# Nanobody designs against a PTS sugar transporter subunit IIA

The target was subunit IIA of a PTS sugar transporter from a Burkholderiaceae bacterium, possibly a single domain of the protein.

Target sequence: MDQSLLGKQDVLLDLDCQDRQGMFEAVGRYCQEQRGIAADTVVKSLAARETLGSTGLGQGVAVPHARVSGLTEPVTLFVRPKTPIAFGAPDGNPVQSFFFLLAPLDANERHLQILADVAEQLSGSQFRTQLGVSTSKEEICHLFPTRGAGAGAGVRA

The starting binder was a 120-residue nanobody, numbered here sequentially along its chain.

Starting sequence: QVQLQESGGGLVQAGGSLRLSCAASGSIFSRNTMGWYRQAPGKQRELLASISSGGSTNYADSVKDRFTISRDNAKNTVYLQINSLKPEDTAVYYCNSIRRIRPPILFDYWGQGTQVTVSS

Here is the predicted structure of the unmutated complex.
């Protein structure tokens, strides 16, 4: 089964939020509408994970993630707010590009490896440059291909 | 199904000792850092001790002379020996498990806690 990490519906551009809480609330509403998971469960899970240390990578990118009660399959999303937001990243810079992974409570090594692979891509300056100039959902989806690697991992896009 | 279960709490007089245990499912034990935290009423949860899968330990300064963390990989169990207990050690004690693959990527798992009450 060949599946991308992201479909066009999993890319949220120009999100109108002012801070981390507002962004998590918007993601929570998206998950409730698209996956049927209570929005505040998503928000609380993401916030609780951040208390163990920021998921910012530096250089304007972050990989927010959490195990979320009620999920039967992982959820992956790409989010770009209208304005970069403070996220506690190690370099002190605000973050503009967010790759979310929300996992079932029984999530395993495969889910962590998906996120590690994405973090590796986001650490590359060439990739960040390509991502930064991408203006459409289709372009962004094509930057995150998971041919073969993502198809059997329980990730839906 | 419970993935982490603490036990060994209870009422103890000041100066006494307890040994707390935390049984984990195998999938969240063998490659994970195990930790003990506590939370007193009205206070934030604080880290007391952690032990890596390779056996390296770390302790909060407030407890390093009195508490000892250990793990038994054959039993998927982590322990906290808590000695010379004081009334201010009264709290709910929580076990956790952290699976880290590379910063900042981790999953965390928590037990429901066990009460420790130290009478004066």
């Amino acid at each position: 089964m060949d599946q991308s990490l992201l479909g066009k519906q999993d890319v949220l551009l120009d999100l109108d939020c002012q801070d981390r809480q507002g962004m998590f609330e918007a993601v929570g509403r998206y998950c409730q509408e698209q996956r049927g998971i209570a929005a505040d469960t998503v928000v609380k899970s993401l916030a609780a994970r951040e208390t163990l240390g920021s998921t910012g990578l530096g250089q304007g990118v972050a990989v927010p993630h959490a195990r979320v009660s009620g999920l039967t399959e992982p959820v992956t999303l790409f989010v770009r707010p209208k304005t970069p937001i403070a996220f506690g990243a190690p370099d002190g810079n605000p973050v503009q590009s967010f790759f979310f992974l929300l996992a079932p409570l029984d999530a395993n090594e495969r889910h962590l490896q998906i996120l590690a692979d994405v973090a590796e891509q986001l650490s590359g300056s060439q990739f960040r440059t390509q991502l930064g100039v991408s203006t459409s959902k289709e372009e962004i989806c094509h930057l995150f291909p998971t041919r073969g690697a993502g198809a059997g991992a329980g990730v839906r896009a | 199904q419970v993935q982490l279960q603490e036990s060994g709490g209870g009422l103890v007089q000041a100066g006494g000792s307890l040994r707390l245990s935390c049984a984990a499912s195998g999938s969240i034990f063998s490659r994970n850092t195990m930790g003990w935290y506590r939370q007193a009423p009205g206070k934030q949860r604080e880290l007391l001790a952690s032990i890596s899968s390779g056996g390296s330990t770390n302790y909060a300064d407030s407890v390093k002379d009195r508490f000892t963390i250990s793990r038994d990989n054959a039993k998927n169990t982590v322990y906290l020996q808590i000695n010379s207990l004081k009334p201010e050690d009264t709290a709910v004690y929580y076990c956790n498990s952290i699976r880290r693959i590379r910063p900042p990527i981790l999953f965390d798992y928590w037990g429901q806690g066990t009460q420790v009450t130290v009478s004066s």

The site on the target took in a helical stretch around R49 and L52, loop residues T55, L57 and V63, a strand bearing H65 and R67, and a helix running from E109 to E120. The nanobody met it mainly through CDR3. No design was made or tested; all structures and binding effects are predictions.

## CDR3 and the neighboring CDR1

The first design was P104W/I105Q, in CDR3. P104 had rested on target T55, L57 and V63, with a backbone hydrogen bond to R49, while I105 lay against target H65, L112, L115 and A116. The pair ranked far lower than the start and yielded no reliable binding mode. Tryptophan's bulk or a polar glutamine on a largely nonpolar patch could have been responsible.

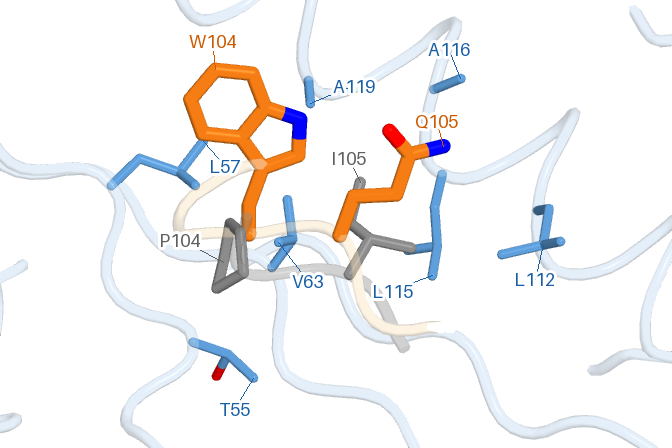
P104W/I105Q near target T55, L57, V63, L112, L115 and A116, with old side chains gray, new ones orange and target residues blue. Each close-up shows one of several predicted models, with close polar atoms joined by dashes; a bond that most other predictions lack is treated as absent in the text.

R31S replaced a CDR1 arginine that formed a salt bridge with target E109. Predicted binding was essentially unchanged. Serine made no lasting contact, so the bridge seemed dispensable, perhaps because binder R99 also paired with E109.

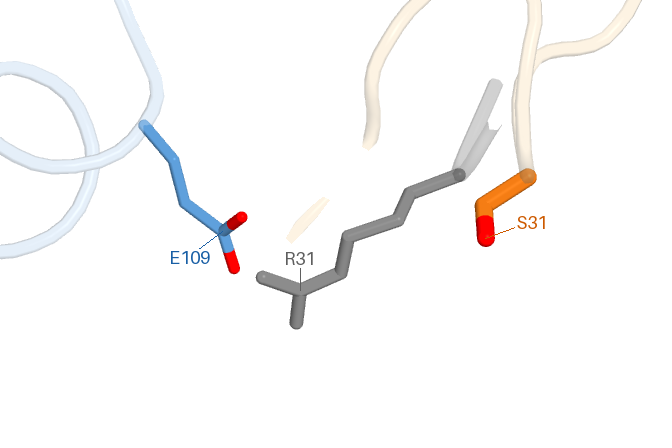
R31S beside target E109.

P104Y/F107L changed the proline on the target's T55 loop and a phenylalanine touching target H65, R67, A103, A107, H111 and L112. It ranked level with the start. Tyrosine kept proline's contacts and added target A119, while leucine shifted toward target N108 and E109. Binder R102 lost its salt bridge to target E120, so gains and losses may have cancelled.

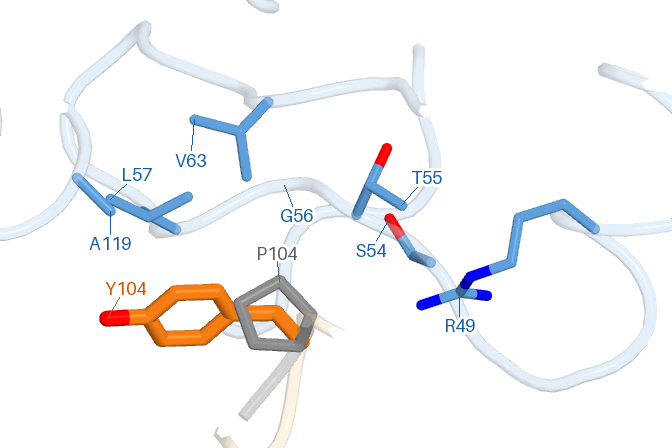
P104Y among target R49, T55, L57, V63 and A119.

R99N/I105T replaced the arginine that bridged to target E109 and touched L112, along with the isoleucine beside target L115 and A116. The design ranked far lower, and its placement on the target was uncertain. Losing a charge pair and losing nonpolar surface were both plausible causes.

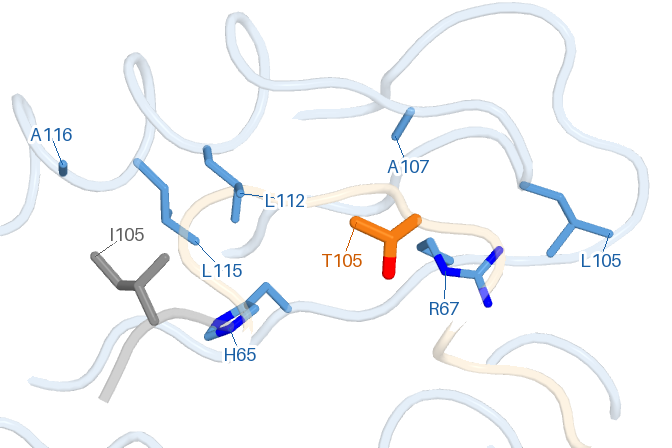
I105T laid onto the earlier design's pose, near target H65, L112, L115 and A116.

R31L/Y109K changed the CDR1 partner of target E109 and a CDR3 tyrosine that leaned on target R67 and hydrogen-bonded to the backbone of target A107. It was predicted to bind much more weakly. Leucine found no steady partner, and lysine put a positive charge close to R67. Since R31S had been tolerated, repulsion was the likelier explanation, though Y109K was never tried alone.

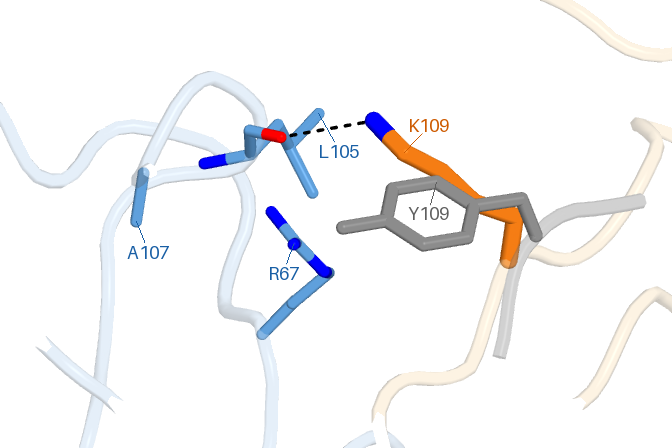
Y109K beside target R67, L105 and A107.

P104Y/I105L revisited the proline over target T55 and L57 and the isoleucine spanning target H65 to A116. The ranking hardly moved. Tyrosine again reached target A119, while leucine retained only L115 and A116. A similarly sized nonpolar residue appeared acceptable at binder position 105, at least beside tyrosine.

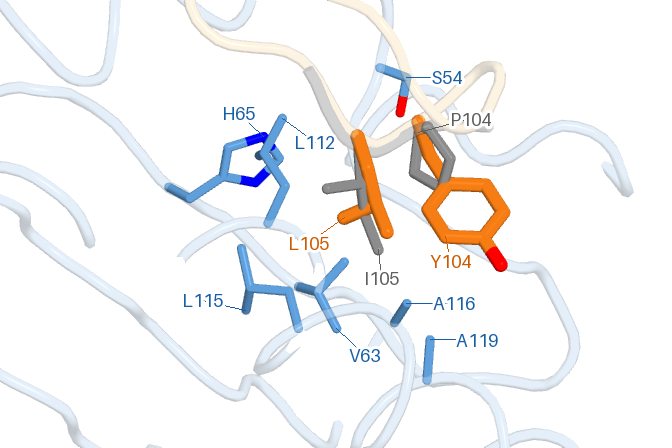
P104Y/I105L near target V63, H65, L112, L115, A116 and A119.

## The surface around target L52 and the adjoining helix

D108W replaced a CDR3 aspartate that touched target L52 and made a backbone hydrogen bond to R67. It was predicted to destabilize the complex. Tryptophan kept both interactions and added target A48, so those contacts did not explain the decline. Removing a negative charge near target R49 and R67 may have mattered.

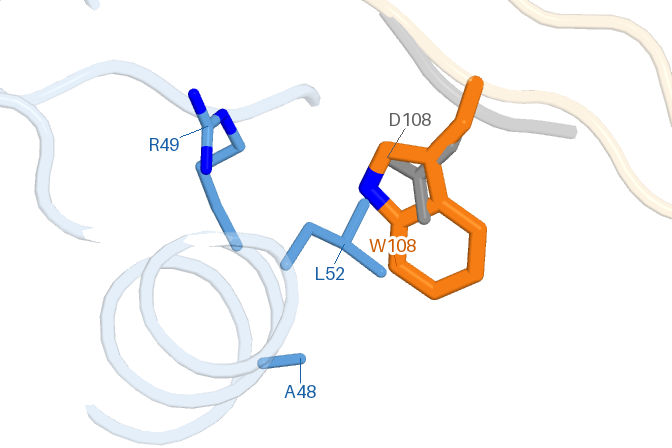
D108W beside target A48, R49 and L52.

I98H changed a CDR3 residue with no steady target contact. This design was predicted to bind more tightly and became the best design so far. Histidine settled against target L52, as did binder Y37 and N96, although some contacts with target H65, L112 and Q113 disappeared. Fuller coverage of the leucine probably helped.

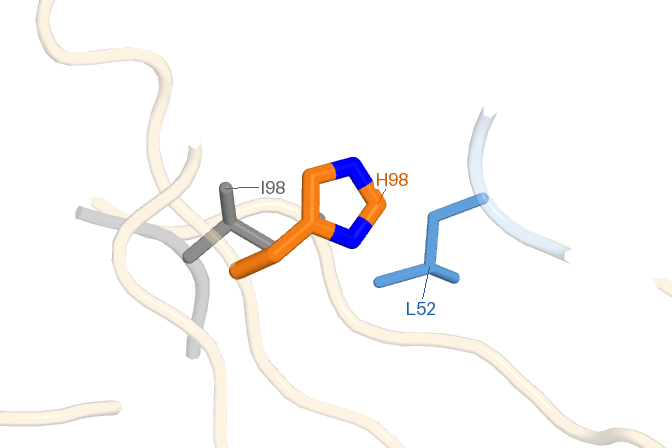
I98H beside target L52.

On the I98H background, I105F/L106V replaced the isoleucine against the target helix and a leucine that touched target R49 and L52 and made a backbone hydrogen bond to H65. Predicted binding was much weaker. Phenylalanine extended to target V63 and A119 but left L112, while valine lost L52 and the H65 bond. Either change in shape could have pushed the loop away from the strand.

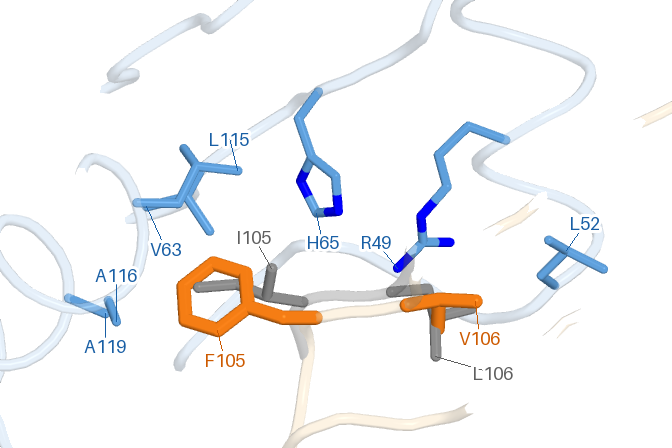
I105F/L106V among target R49, L52, V63, H65, L115 and A116.

R99F replaced the CDR3 arginine paired with target E109. It ranked far below the best design so far. Phenylalanine still touched E109 but could not form a salt bridge, and binder Y37, N96 and H98 all left target L52. The charge pair may have helped hold the whole binder in position.

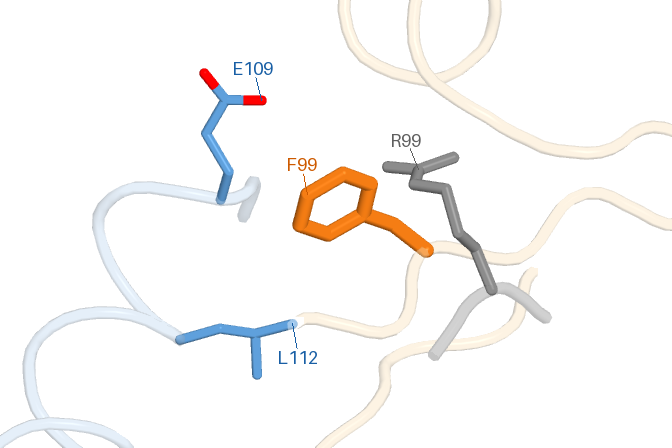
R99F near target E109 and L112.

## CDR2 and the middle of CDR3

N58D altered a CDR2 residue that made no consistent contact with the target. It had no appreciable effect on predicted binding. Aspartate made no contact either, so the added charge was probably too remote to matter.

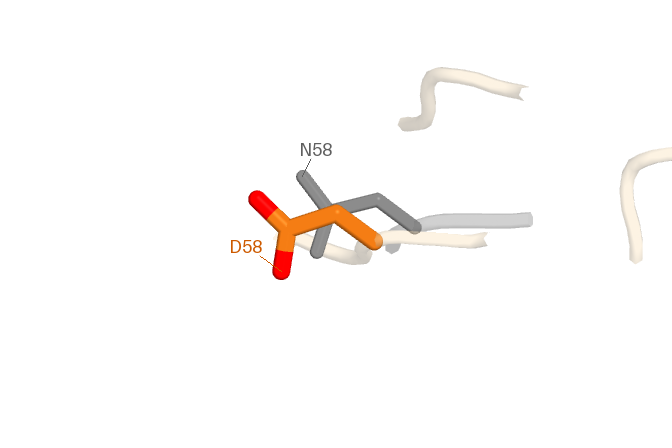
N58D, with no target residue close enough to be drawn.

L106Y changed the leucine lying against target R49 and L52, with its backbone bonded to H65. The replacement was predicted to destabilize the complex strongly. Tyrosine preserved those interactions, but binder Y37, N96 and H98 again lost target L52. The larger ring may have wedged the surfaces apart.

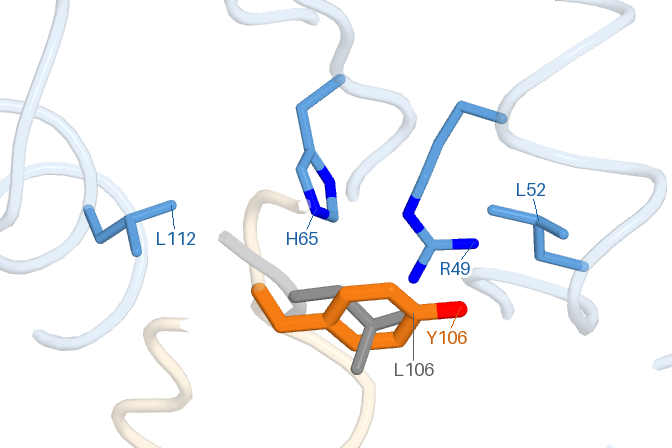
L106Y among target R49, L52, H65 and L112.

P103G replaced a CDR3 proline that only grazed target L57. It ranked higher and was carried forward with I98H. Glycine had no steady contact, but binder R102 gained a salt bridge to target D117, and I105 took over contact with target V63 from P104. A freer backbone probably let these neighbors fit better.

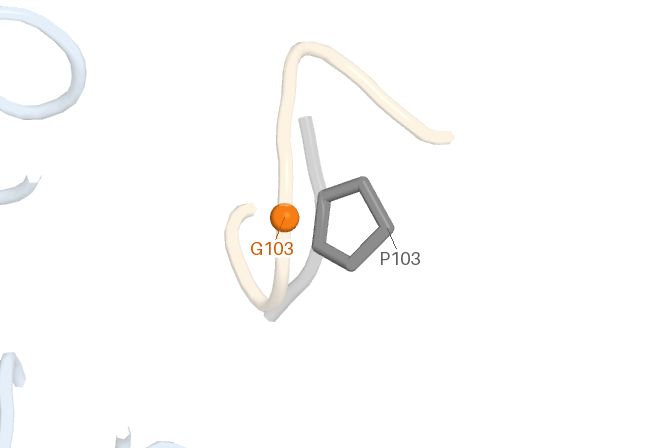
P103G, with no target residue near enough to be shown.

## The R67 strand, the acidic helix and the T55 loop

I105Q/D108N changed the isoleucine now touching target V63, H65, L112, L115 and A116, and the aspartate by target L52 and R67. It ranked far lower, with no dependable model of the complex. Every design with a polar residue at binder position 105 had fared this way, although each carried a second replacement, here one that removed a negative charge.

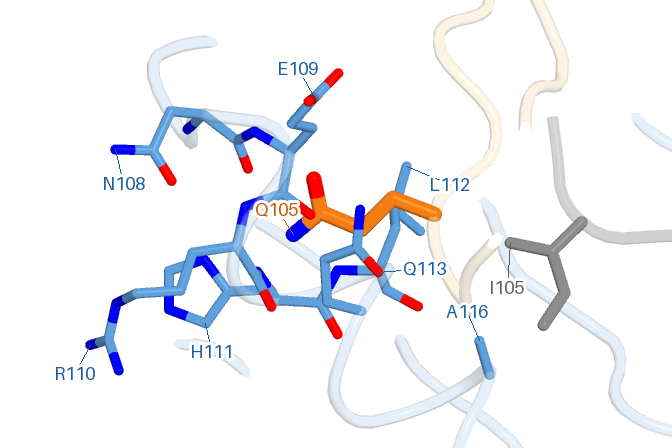
I105Q laid onto the earlier design's pose, near target L112, Q113 and A116.

F107M/D108E replaced the phenylalanine against target R67, N108, E109 and L112, and the aspartate that touched target L52 and bonded to R67 through its backbone. The pair was predicted to stabilize the complex and joined I98H/P103G in the best design so far. Methionine kept those neighbors except R67. Glutamate added contact with target R49 and a hydrogen bond to the backbone of R67, and binder Q3 also bonded to R67. A longer acid and a more flexible nonpolar chain may both have suited this corner; neither was tested alone.

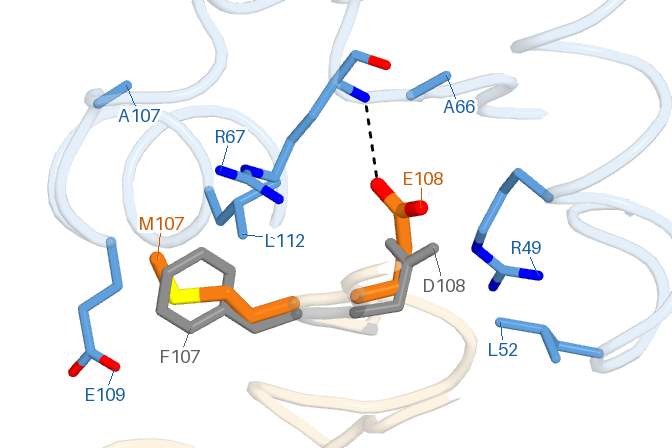
F107M/D108E among target R49, L52, R67, E109 and L112.

R102L replaced an arginine that bridged to target D117 and E120, hydrogen-bonded to Q113 and the backbone of A116, and lay against A116. The design was predicted to bind more weakly. Leucine still touched A116 and E120 but made none of the polar interactions, suggesting that this acidic stretch favored a positive partner.

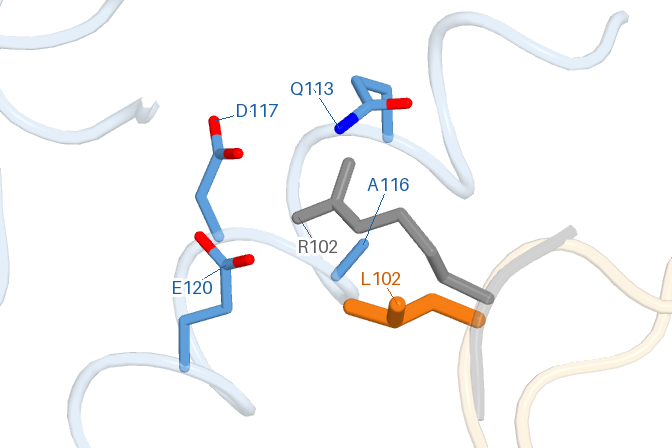
R102L beside target Q113, A116, D117 and E120.

P104D changed the proline resting on target T55 and L57, with its backbone bonded to R49. It ranked far lower. Aspartate kept only L57, and binder R102 lost its bridge to target D117. Because tyrosine had been tolerated here in paired replacements, a charge on this fairly nonpolar patch seemed a likelier cause than the loss of proline itself.

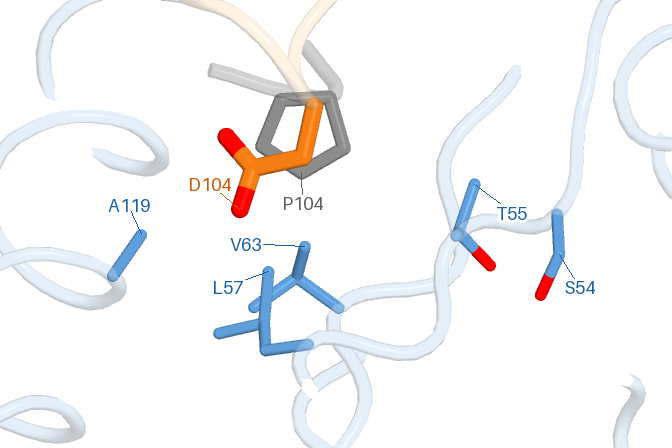
P104D near target T55, L57, V63 and A119.

## What the target wants from a binder

The best design overall was I98H/P103G/F107M/D108E, which ranked far higher than the start and had a confidently predicted interface.

Final sequence: QVQLQESGGGLVQAGGSLRLSCAASGSIFSRNTMGWYRQAPGKQRELLASISSGGSTNYADSVKDRFTISRDNAKNTVYLQINSLKPEDTAVYYCNSHRRIRGPILMEYWGQGTQVTVSS

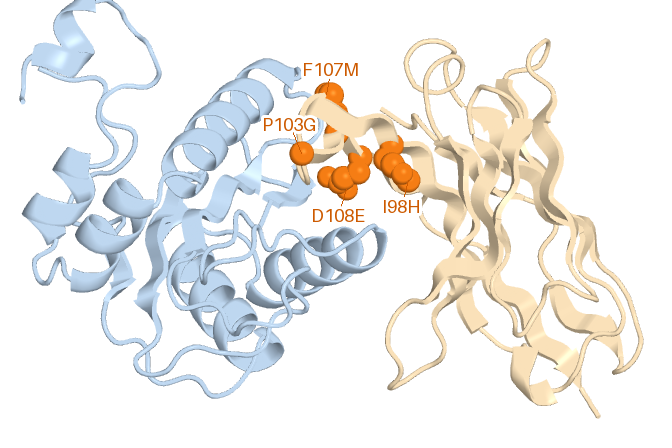
The final complex, with the target pale blue, the binder pale orange and side chains that differ from the start as orange spheres.

The predictions favored a CDR3 with a nonpolar center and charges matched to the target on either side. At the center, binder position 105 suited isoleucine or leucine against target L115 and A116, and position 106 suited leucine against target R49 and L52, with its backbone bonded to H65. Position 104 accepted proline or tyrosine, and glycine was preferred at 103.

Around that center, the predictions favored binder R99 facing target E109, R102 facing target D117 and E120, and H98 covering target L52. Binder M107 and E108 were favored as a pair, with Y109 retained against target R67. Binder positions 31 and 58 tolerated S and D, respectively.

The replacements to avoid were an acid at binder position 104, bulky aromatics at 106 or 108, and nonpolar substitutes for R99 or R102. Paired replacements also argued, less directly, against polar residues at binder position 105 and a positive charge beside target R67.